The binder covers a surface of a predicted Bacillales acetyltransferase where nonpolar side chains from strands and helices are bordered by loops bearing several acidic residues. It is a 65-residue minibinder. Every structure and binding call here comes from prediction, and none from measurement.

Target: MPISLVPILESEKTILRNLYSLYLHDLSKFSSMIDLGIDGSFKYESLDKFWDIDGISPYFIKLEGSIIGFILLLERPFLTEENDLVINDFFIINKYKGKGVAAQAAAKLFEAKQGQYFVIQVIENKRAVSFWRNLYIELNININEKQELIDGEQCLIQTFKI

Starting binder, the first baseline: MSFKFEEYSFEFLKKAYEILVEILGLEANADSKEAVKRALRELAKEYGFLYKAIKIYLYEIKKAS

Folding the sequences together gives this model.
Amino acid sequence: MPISLVPILESEKTILRNLYSLYLHDLSKFSSMIDLGIDGSFKYESLDKFWDIDGISPYFIKLEGSIIGFILLLERPFLTEENDLVINDFFIINKYKGKGVAAQAAAKLFEAKQGQYFVIQVIENKRAVSFWRNLYIELNININEKQELIDGEQCLIQTFKI
Amino acid sequence: MSFKFEEYSFEFLKKAYEILVEILGLEANADSKEAVKRALRELAKEYGFLYKAIKIYLYEIKKAS
């Protein structure tokens, strides 16, 4: 099945906003900072800024031309410390979960973007933890994993070089 | 969960704050621990995608010190 990553244009921001509402709904049980908007959607208030700030790179995940999810990649010059790339958000709609699509999308990202990666989960989000650990195994990626307490939350951090 | 910032010194939080406002093209005008804590919470709310990025900077700056 052909998976592609396609940069999201500013003219397509409404599509990304709709996908974020689905994604943020799932995350809201693990973060008190994710609140339902007055219009009944979950959203990042400053999503419009993605195209104003260098190093914030949203991609559609497409399966045979159809949008099935998105990735928000943070890179330089947005990142200024030792990591080159942060996968901030990775979302695939439920219809396509468990079909190897996430691993294919990640492989496409890694072909295009080499460097030192940093990925983080709150440890209580067991679905996200399992998702990333299985992804690293499926793609045969050697990671350094640490558990860290960050501002009162237990987090798992994986770093790796592509 | 919202950021508490209880375990961090003023110096540490101000460093994280200054990095983030510089990246966002904003002015760094908070001069006390409580003002910096408030500013960081508001940045996370306004730039919600920064929730993980703020965690990363808190971790990275701590490791560098």
């Amino acid at each position: 099945m052909p998976i592609s990553l396609v940069p999201i244009l500013e003219s397509e921001k409404t599509i990304l906003r709709n996908l974020y509402s689905l994604y943020l709904h799932d995350l809201s049980k693990f973060s008190s900072m994710i609140d339902l908007g007055i219009d009944g959607s979950f959203k990042y208030e400053s999503l419009d800024k993605f195209w104003d700030i260098d190093g914030i790179s949203p991609y559609f995940i497409k399966l045979e031309g159809s949008i099935i999810g998105f990735i928000l990649l943070l890179e330089r010059p947005f990142l200024t410390e030792e990591n080159d790339l942060v996968i901030n958000d990775f979302f695939i709609i439920n219809k396509y979960k468990g079909k190897g699509v996430a691993a294919q999308a990640a492989a496409k990202l890694f072909e295009a973007k080499q460097g030192q990666y940093f990925v983080i989960q709150v440890i209580e989000n067991k679905r996200a933890v399992s998702f990333w650990r299985n992804l690293y195994i499926e793609l045969n990626i050697n990671i350094n994993e640490k558990q860290e307490l960050i501002d009162g939350e237990q987090c798992l951090i994986q770093t790796f070089k592509i | 969960m919202s950021f508490k910032f209880e375990e961090y010194s003023f110096e540490f939080l101000k460093k994280a704050y200054e990095i983030l406002v510089e990246i966002l093209g904003l002015e760094a005008n908070a001069d006390s621990k409580e003002a910096v804590k408030r500013a960081l919470r508001e940045l996370a709310k306004e730039y919600g995608f920064l929730y993980k990025a703020i965690k990363i900077y808190l971790y990275e700056i701590k490791k560098a010190s």

## Step 1: p.Lys14Leu/p.Asp31Leu/p.Gly48Asn

Binder Lys14 and Asp31 make no steady target contact, while Gly48, in helix 3, grazes target Tyr44 and Ser46. The predicted binding call is essentially no change, so the baseline stays. Asn48 rests against target Tyr44 and hydrogen-bonds to the Glu45 backbone, but hydrogen bonds lost at binder Tyr8 and Glu46 may offset this.

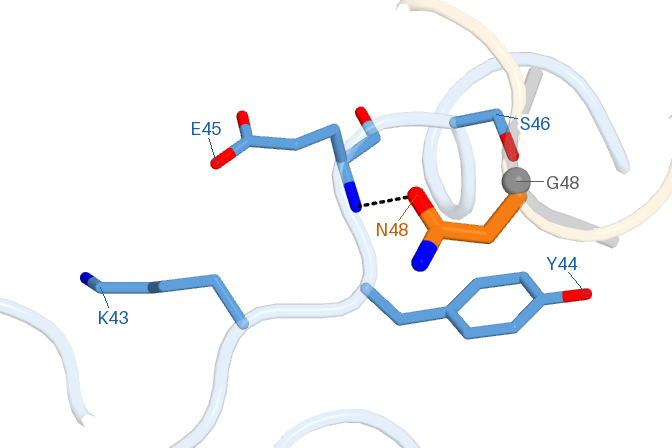
p.Gly48Asn, old residue gray and new orange, with target Tyr44, Glu45 and Ser46 in blue. The close-ups each come from a single predicted structure, whose polar contacts are dashed; a bond that most other predictions lack is treated as absent in the text.

## Step 2: p.Glu7Lys/p.Phe49Gly/p.Lys63Tyr

Binder Glu7 skims the target's Asp151 loop, Phe49 in helix 3 nestles against target Tyr44, Phe50 and Ile56, and Lys63 lies near target Lys146. According to the structural model, the set decreases binding. No reliable pose emerges. Removing the ring from its hydrophobic site is a plausible cause, though not isolated.

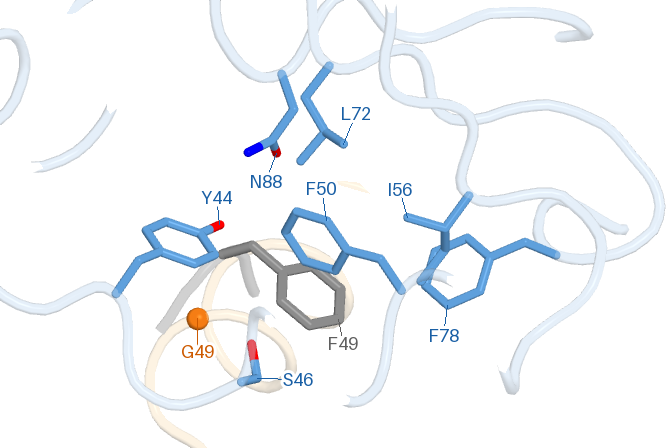
p.Phe49Gly with target Tyr44, Phe50 and Ile56.

## Step 3: p.Phe49Leu

The same binder ring, against target Tyr44, Phe50 and Ile56, is now replaced alone. The result is predicted to bind more loosely than the baseline. Its placement is uncertain, but the outcome suggests that hydrophobicity alone is insufficient here.

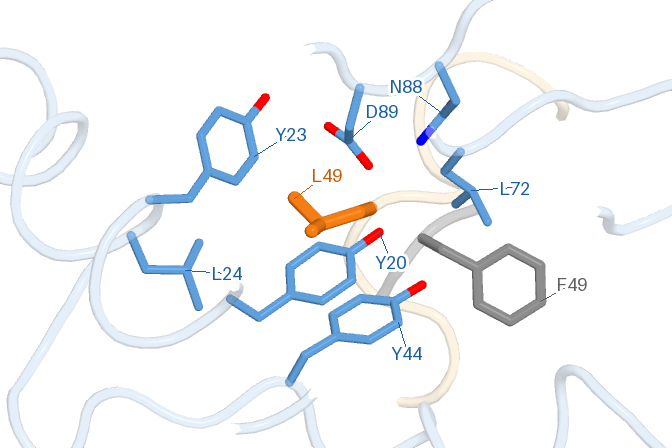
p.Phe49Leu with target Tyr23, Tyr44 and Leu72.

## Step 4: p.Phe49Ile/p.Tyr57His/p.Glu60His

Besides Phe49, this alters binder Tyr57, which hydrogen-bonds to the target Phe78 backbone, and Glu60, which meets target Glu81 and Asn83 near Glu82. The computed call is a loss. The binder cannot be placed reliably, and any of these helix 3 changes could be responsible.

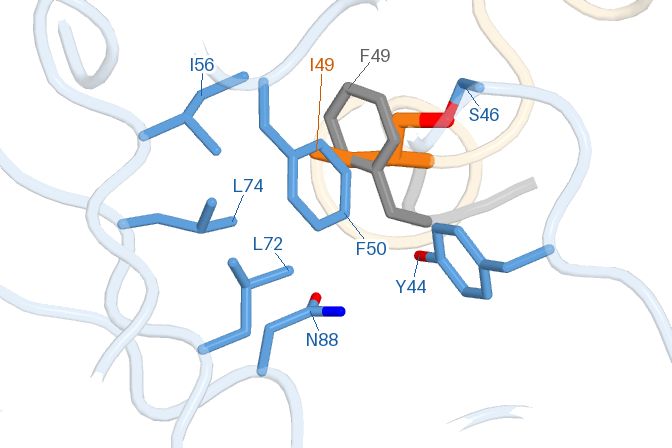
p.Phe49Ile with target Tyr44, Phe50 and Ile56.

## Step 5: p.Glu7Pro/p.Tyr8Phe/p.Phe49Tyr

Binder Glu7 brushes target Asp151, Tyr8 hydrogen-bonds to that residue's backbone, and Phe49 occupies its hydrophobic site. In the model, these changes decrease binding. The pose is unresolved, so a stiffened loop, a removed hydroxyl and an added one all remain possible causes.

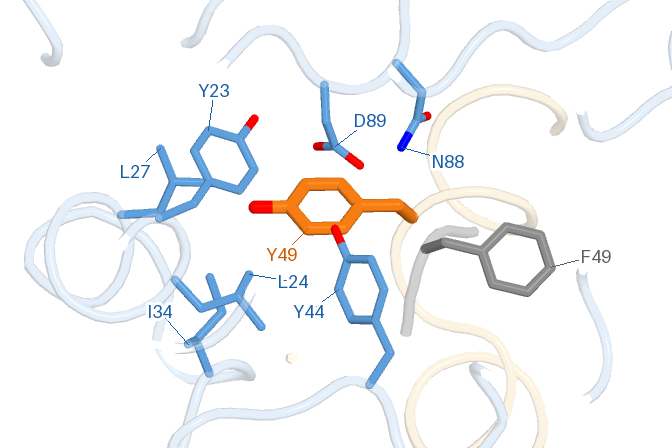
p.Phe49Tyr laid onto the earlier pose, with target Tyr23, Tyr44 and Asn88.

## Step 6: p.Phe5Gln

Binder Phe5, in the N-terminal loop, hydrogen-bonds through its backbone to target Asp151. The variant is predicted to bind about as tightly as the baseline and is not kept. Gln5 only brushes target Leu149 and Gly152. A new bond from binder Lys55 to the target Ile150 backbone may compensate for lost backbone bonds to Asp151.

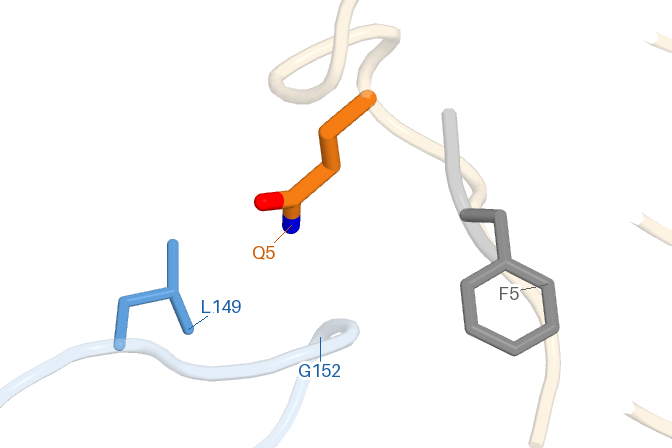
p.Phe5Gln, the old binder laid onto the new pose, with target Leu149 and Gly152.

## Step 7: p.Ser2Ala

Binder Ser2 lies at the fringe of target Met33 and Asp151. The modelled call is no change, and the baseline stands. Ala2 keeps the same faint contacts, suggesting that the hydroxyl contributes little.

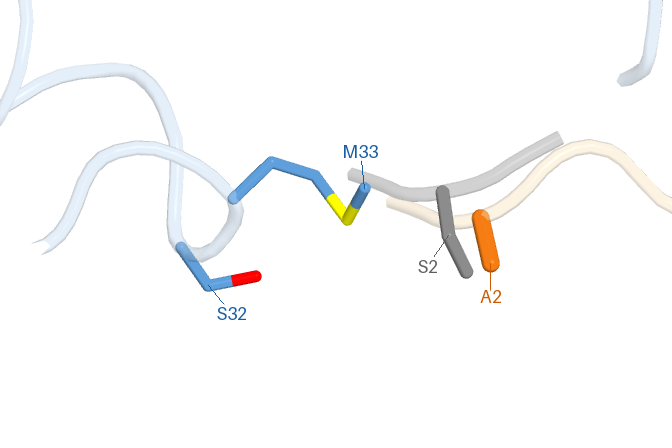
p.Ser2Ala with target Ser32 and Met33.

## Step 8: p.Tyr47Phe

Binder Tyr47, in the loop before helix 3, leans on target Ser46 and Lys49. According to the model, binding is essentially unaffected, so tyrosine stays. Phe47 retains both contacts, which probably depend on the ring, and binder Tyr59 gains a hydrogen bond to target Lys146.

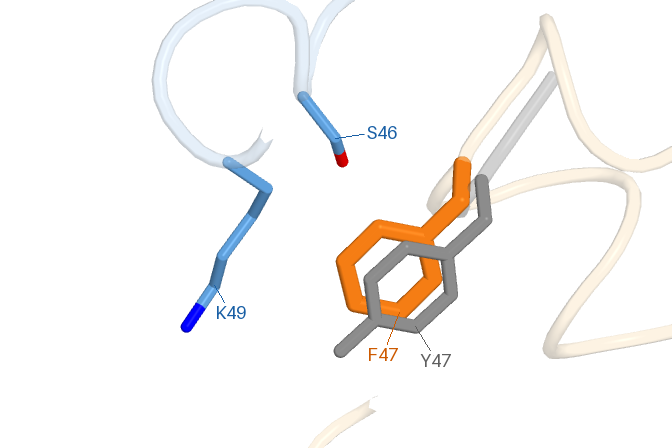
p.Tyr47Phe with target Ser46 and Lys49.

## Step 9: p.Gly48Ser

Binder Gly48 lightly touches target Tyr44 and Ser46. The variant is expected to bind about as tightly as the baseline and is set aside. Ser48 presses against Tyr44 and makes a backbone bond to Ser46, while binder Glu46 loses its own, apparently an even trade.

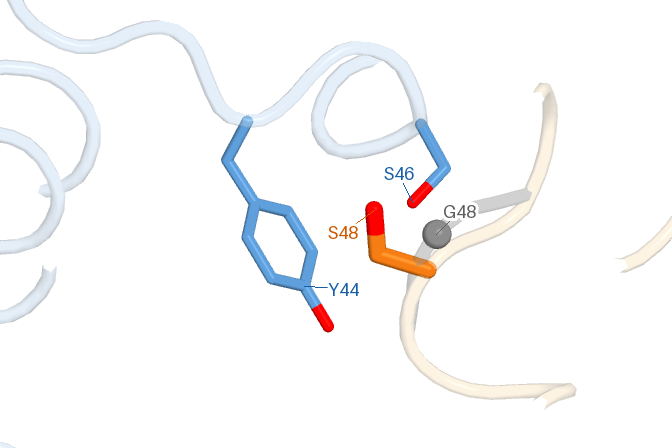
p.Gly48Ser with target Tyr44 and Ser46.

## Step 10: p.Ala53Trp

Binder Ala53, in helix 3, sits against target loop residue Phe78. The predicted call is a gain, and Trp53 enters the baseline. The indole also meets Phe78 and probably buries more nonpolar surface than a methyl can. This seems to outweigh the loss of hydrogen bonds from binder Tyr8 and Tyr57 and of the Phe49 contact with target Tyr44.

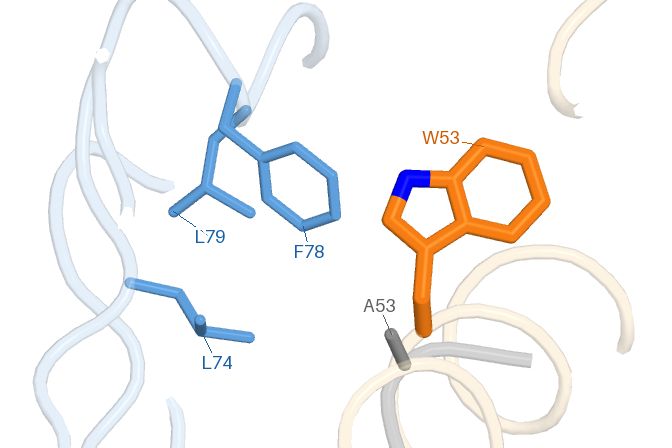
p.Ala53Trp with target Leu74, Phe78 and Leu79.

## Step 11: p.Phe5Asn

Binder Phe5 still makes its backbone bond to target Asp151. The model has this change decreasing binding. Asn5 holds no steady contact, and binder Ser2 and Phe3 bond to Asp151 instead, suggesting an unfavorable shift of the loop. Binder Leu58 also leaves target Ile150.

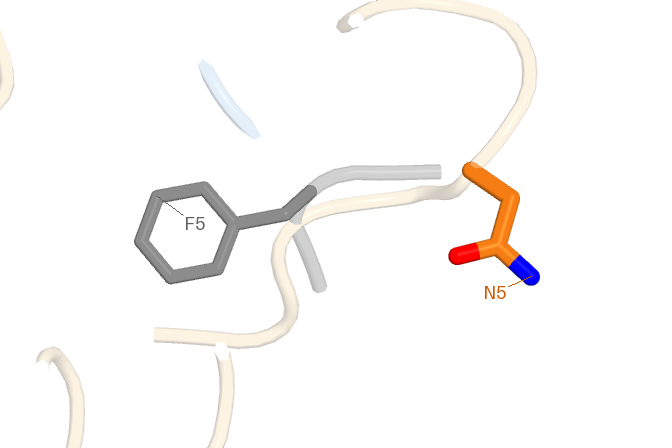
p.Phe5Asn, the old binder laid onto the new pose, with no target residue close enough to draw.

## Step 12: p.Phe5Ile

A branched side chain replaces the same binder residue beside target Asp151. The result is predicted to bind far more loosely than the baseline. No dependable pose is found. Branching near the backbone may distort the loop, but contacts do not explain why glutamine is tolerated on the earlier baseline.

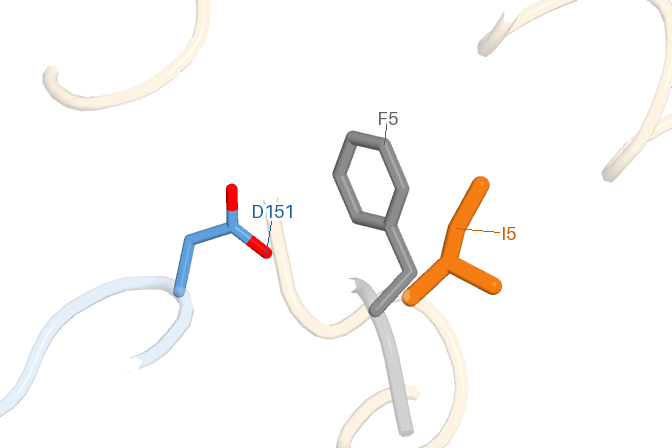
p.Phe5Ile with target Asp151.

## Step 13: p.Tyr8His

Binder Tyr8 lies against target Asp151. The computed call is a loss. His8 has no lasting target contact, perhaps because the smaller, more polar ring supports this loop less well.

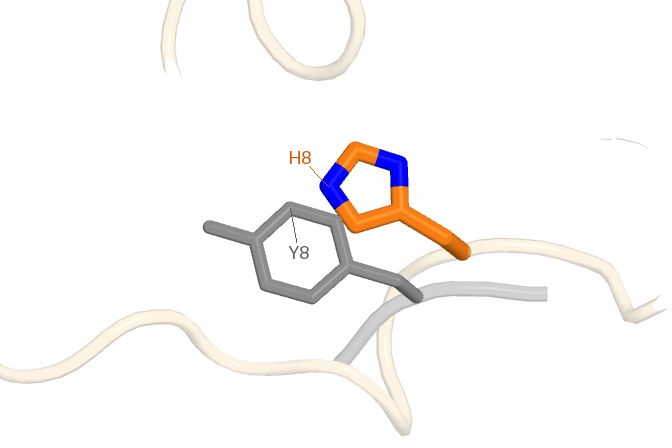
p.Tyr8His, the old binder laid onto the new pose, with no target residue close enough to draw.

## Step 14: p.Phe49Val

In this baseline, binder Phe49 contacts target Phe50, Ile56 and Phe78. Modelled binding is about unaffected, and phenylalanine stays. Val49 meets target Ile56, Leu74 and Phe78, while binder Ile19 and Leu24 reach target Thr80 and Ile53. This resettling may make up for the smaller side chain.

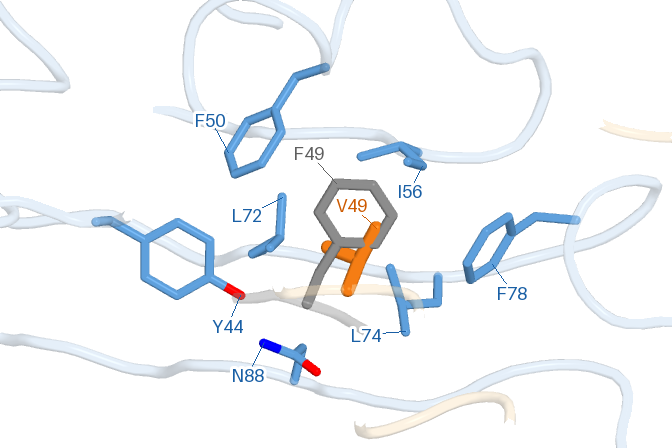
p.Phe49Val with target Ile56, Leu74 and Phe78.

## Step 15: p.Ser2Ala

Binder Ser2 now rests on target Met33. The variant is predicted to match the baseline in affinity and is not adopted. Ala2 only skims target Met33 and Asp151, again suggesting a minor position.

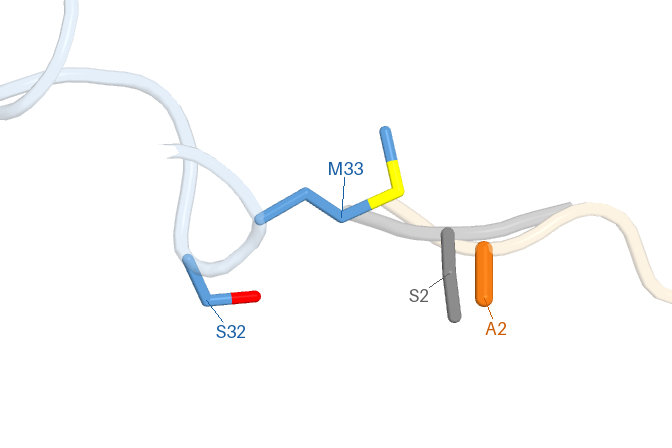
p.Ser2Ala beside target Ser32 and Met33.

## Step 16: p.Phe49Met

A flexible chain replaces the binder ring lying against target Phe50, Ile56 and Phe78. The predicted call is a large loss. No trustworthy pose results. Since valine is tolerated on this baseline, shape or rigidity may matter more than size.

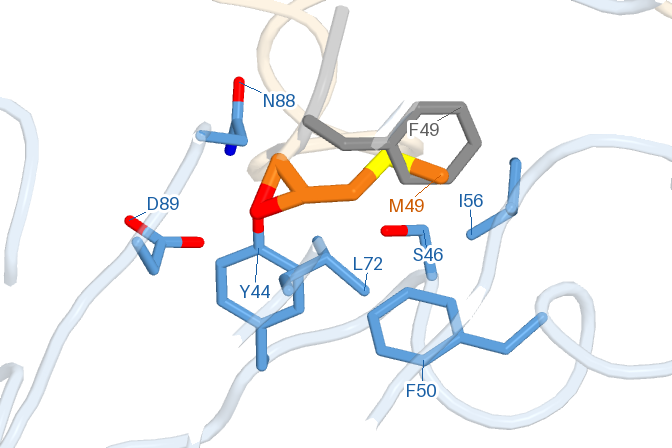
p.Phe49Met with target Tyr44, Phe50 and Ile56.

## Step 17: p.Glu7Gln/p.Phe12Glu/p.Asn29Asp

Binder Glu7 grazes target Asp151, while Phe12 and Asn29 have no steady target contact. According to the model, the set increases binding, and all three changes join the baseline. Gln7 hydrogen-bonds to the Asp151 backbone, and Glu12 and Asp29 stay off the interface. Binder Phe49 trades target Phe78 for Tyr44 and a backbone bond to Asn88, and binder Ile23 reaches target Pro77. Removing a negative charge near Asp151 may help, but no change is isolated.

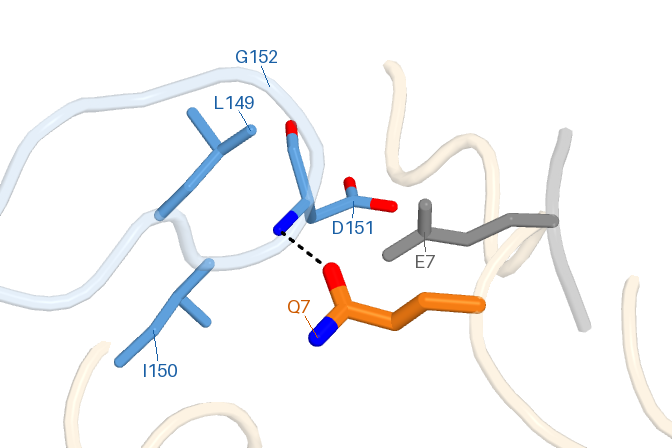
p.Glu7Gln with target Leu149, Ile150, Asp151 and Gly152.

## Step 18: p.Lys15Ser/p.Lys45Arg/p.Phe49Tyr

Binder Lys15 is off the interface, Lys45 brushes target Met33, and Phe49 sits among target Tyr44, Ser46, Phe50, Ile56 and Leu72. The result is expected to bind far more loosely than the baseline. Tyr49 loses Leu72, and its backbone bond moves from target Asn88 to Tyr44. Binder Trp53 loses a hydrogen bond to the target Phe78 backbone. The hydroxyl may fit this nonpolar site poorly, although tyrosine is never tested alone.

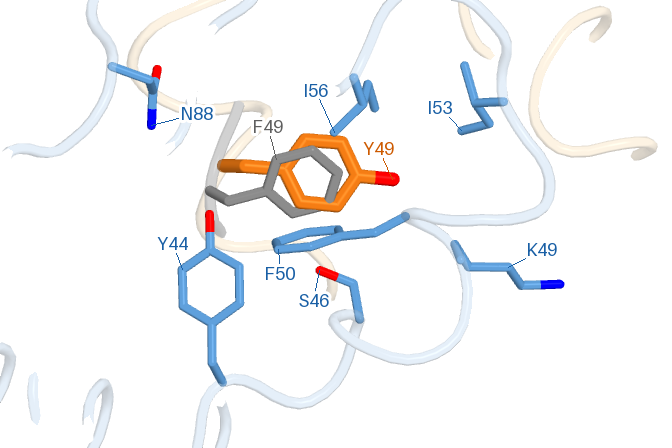
p.Phe49Tyr with target Tyr44, Ser46, Phe50 and Ile56.

## Step 19: p.Phe3Glu

Binder Phe3 lies against target Asp151. The computed call is a gain, and Glu3 is kept. It makes no steady contact, but binder Lys4 exchanges its backbone bond to Asp151 for packing, and binder Tyr51 moves its hydrogen bond from target Glu153 to Asp151. Removing the ring may open this carboxylate to polar partners.

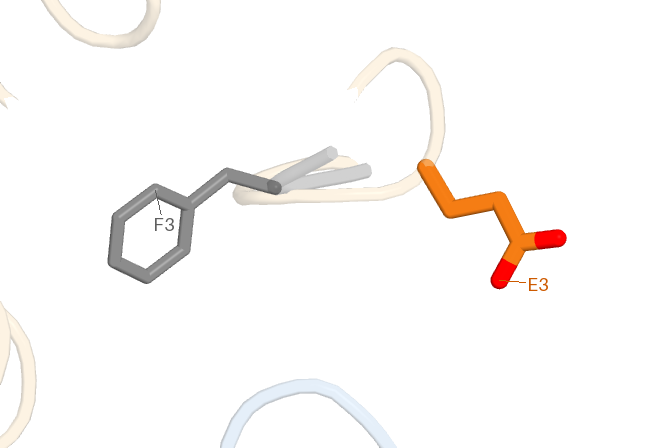
p.Phe3Glu, the old binder laid onto the new pose, with no target residue close enough to draw.

## Final design

The best design carries p.Phe3Glu/p.Glu7Gln/p.Phe12Glu/p.Asn29Asp/p.Ala53Trp. It is predicted to bind far better than the start, with a confidently modelled interface.

Final binder: MSEKFEQYSFEELKKAYEILVEILGLEADADSKEAVKRALRELAKEYGFLYKWIKIYLYEIKKAS

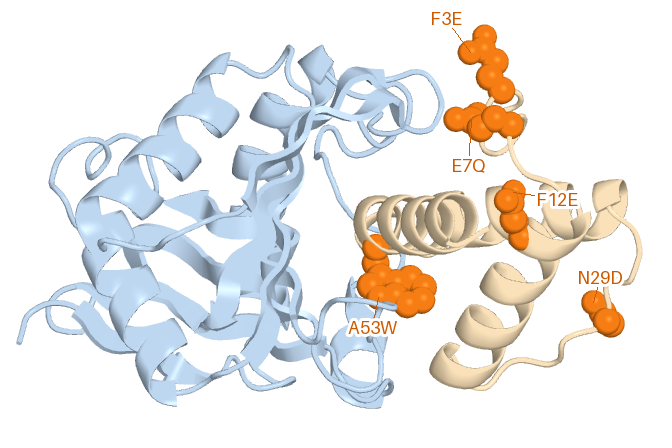
The final complex, target pale blue and binder pale orange, with side chains that differ from the start as orange spheres.

## What this target wants

The predictions favor an interface carried by binder helix 3, with a large aromatic at position 53 against target Phe78 and phenylalanine at 49 among target Tyr44, Phe50, Ile56 and Leu72. Further along, binder Ile56 and Tyr59 cover nonpolar strand residues and Lys55 pairs with target Glu153, though none of these three is varied. Around target Asp151, they favor glutamate over phenylalanine at binder position 3 and, less certainly, neutral glutamine at 7.

Small changes at binder positions 2, 47 and 48 bring no predicted benefit. The predictions argue against asparagine or isoleucine at 5, histidine at 8, and leucine or methionine at 49. Glycine, isoleucine and tyrosine at 49 appear only in combinations predicted to weaken binding, and valine merely draws level.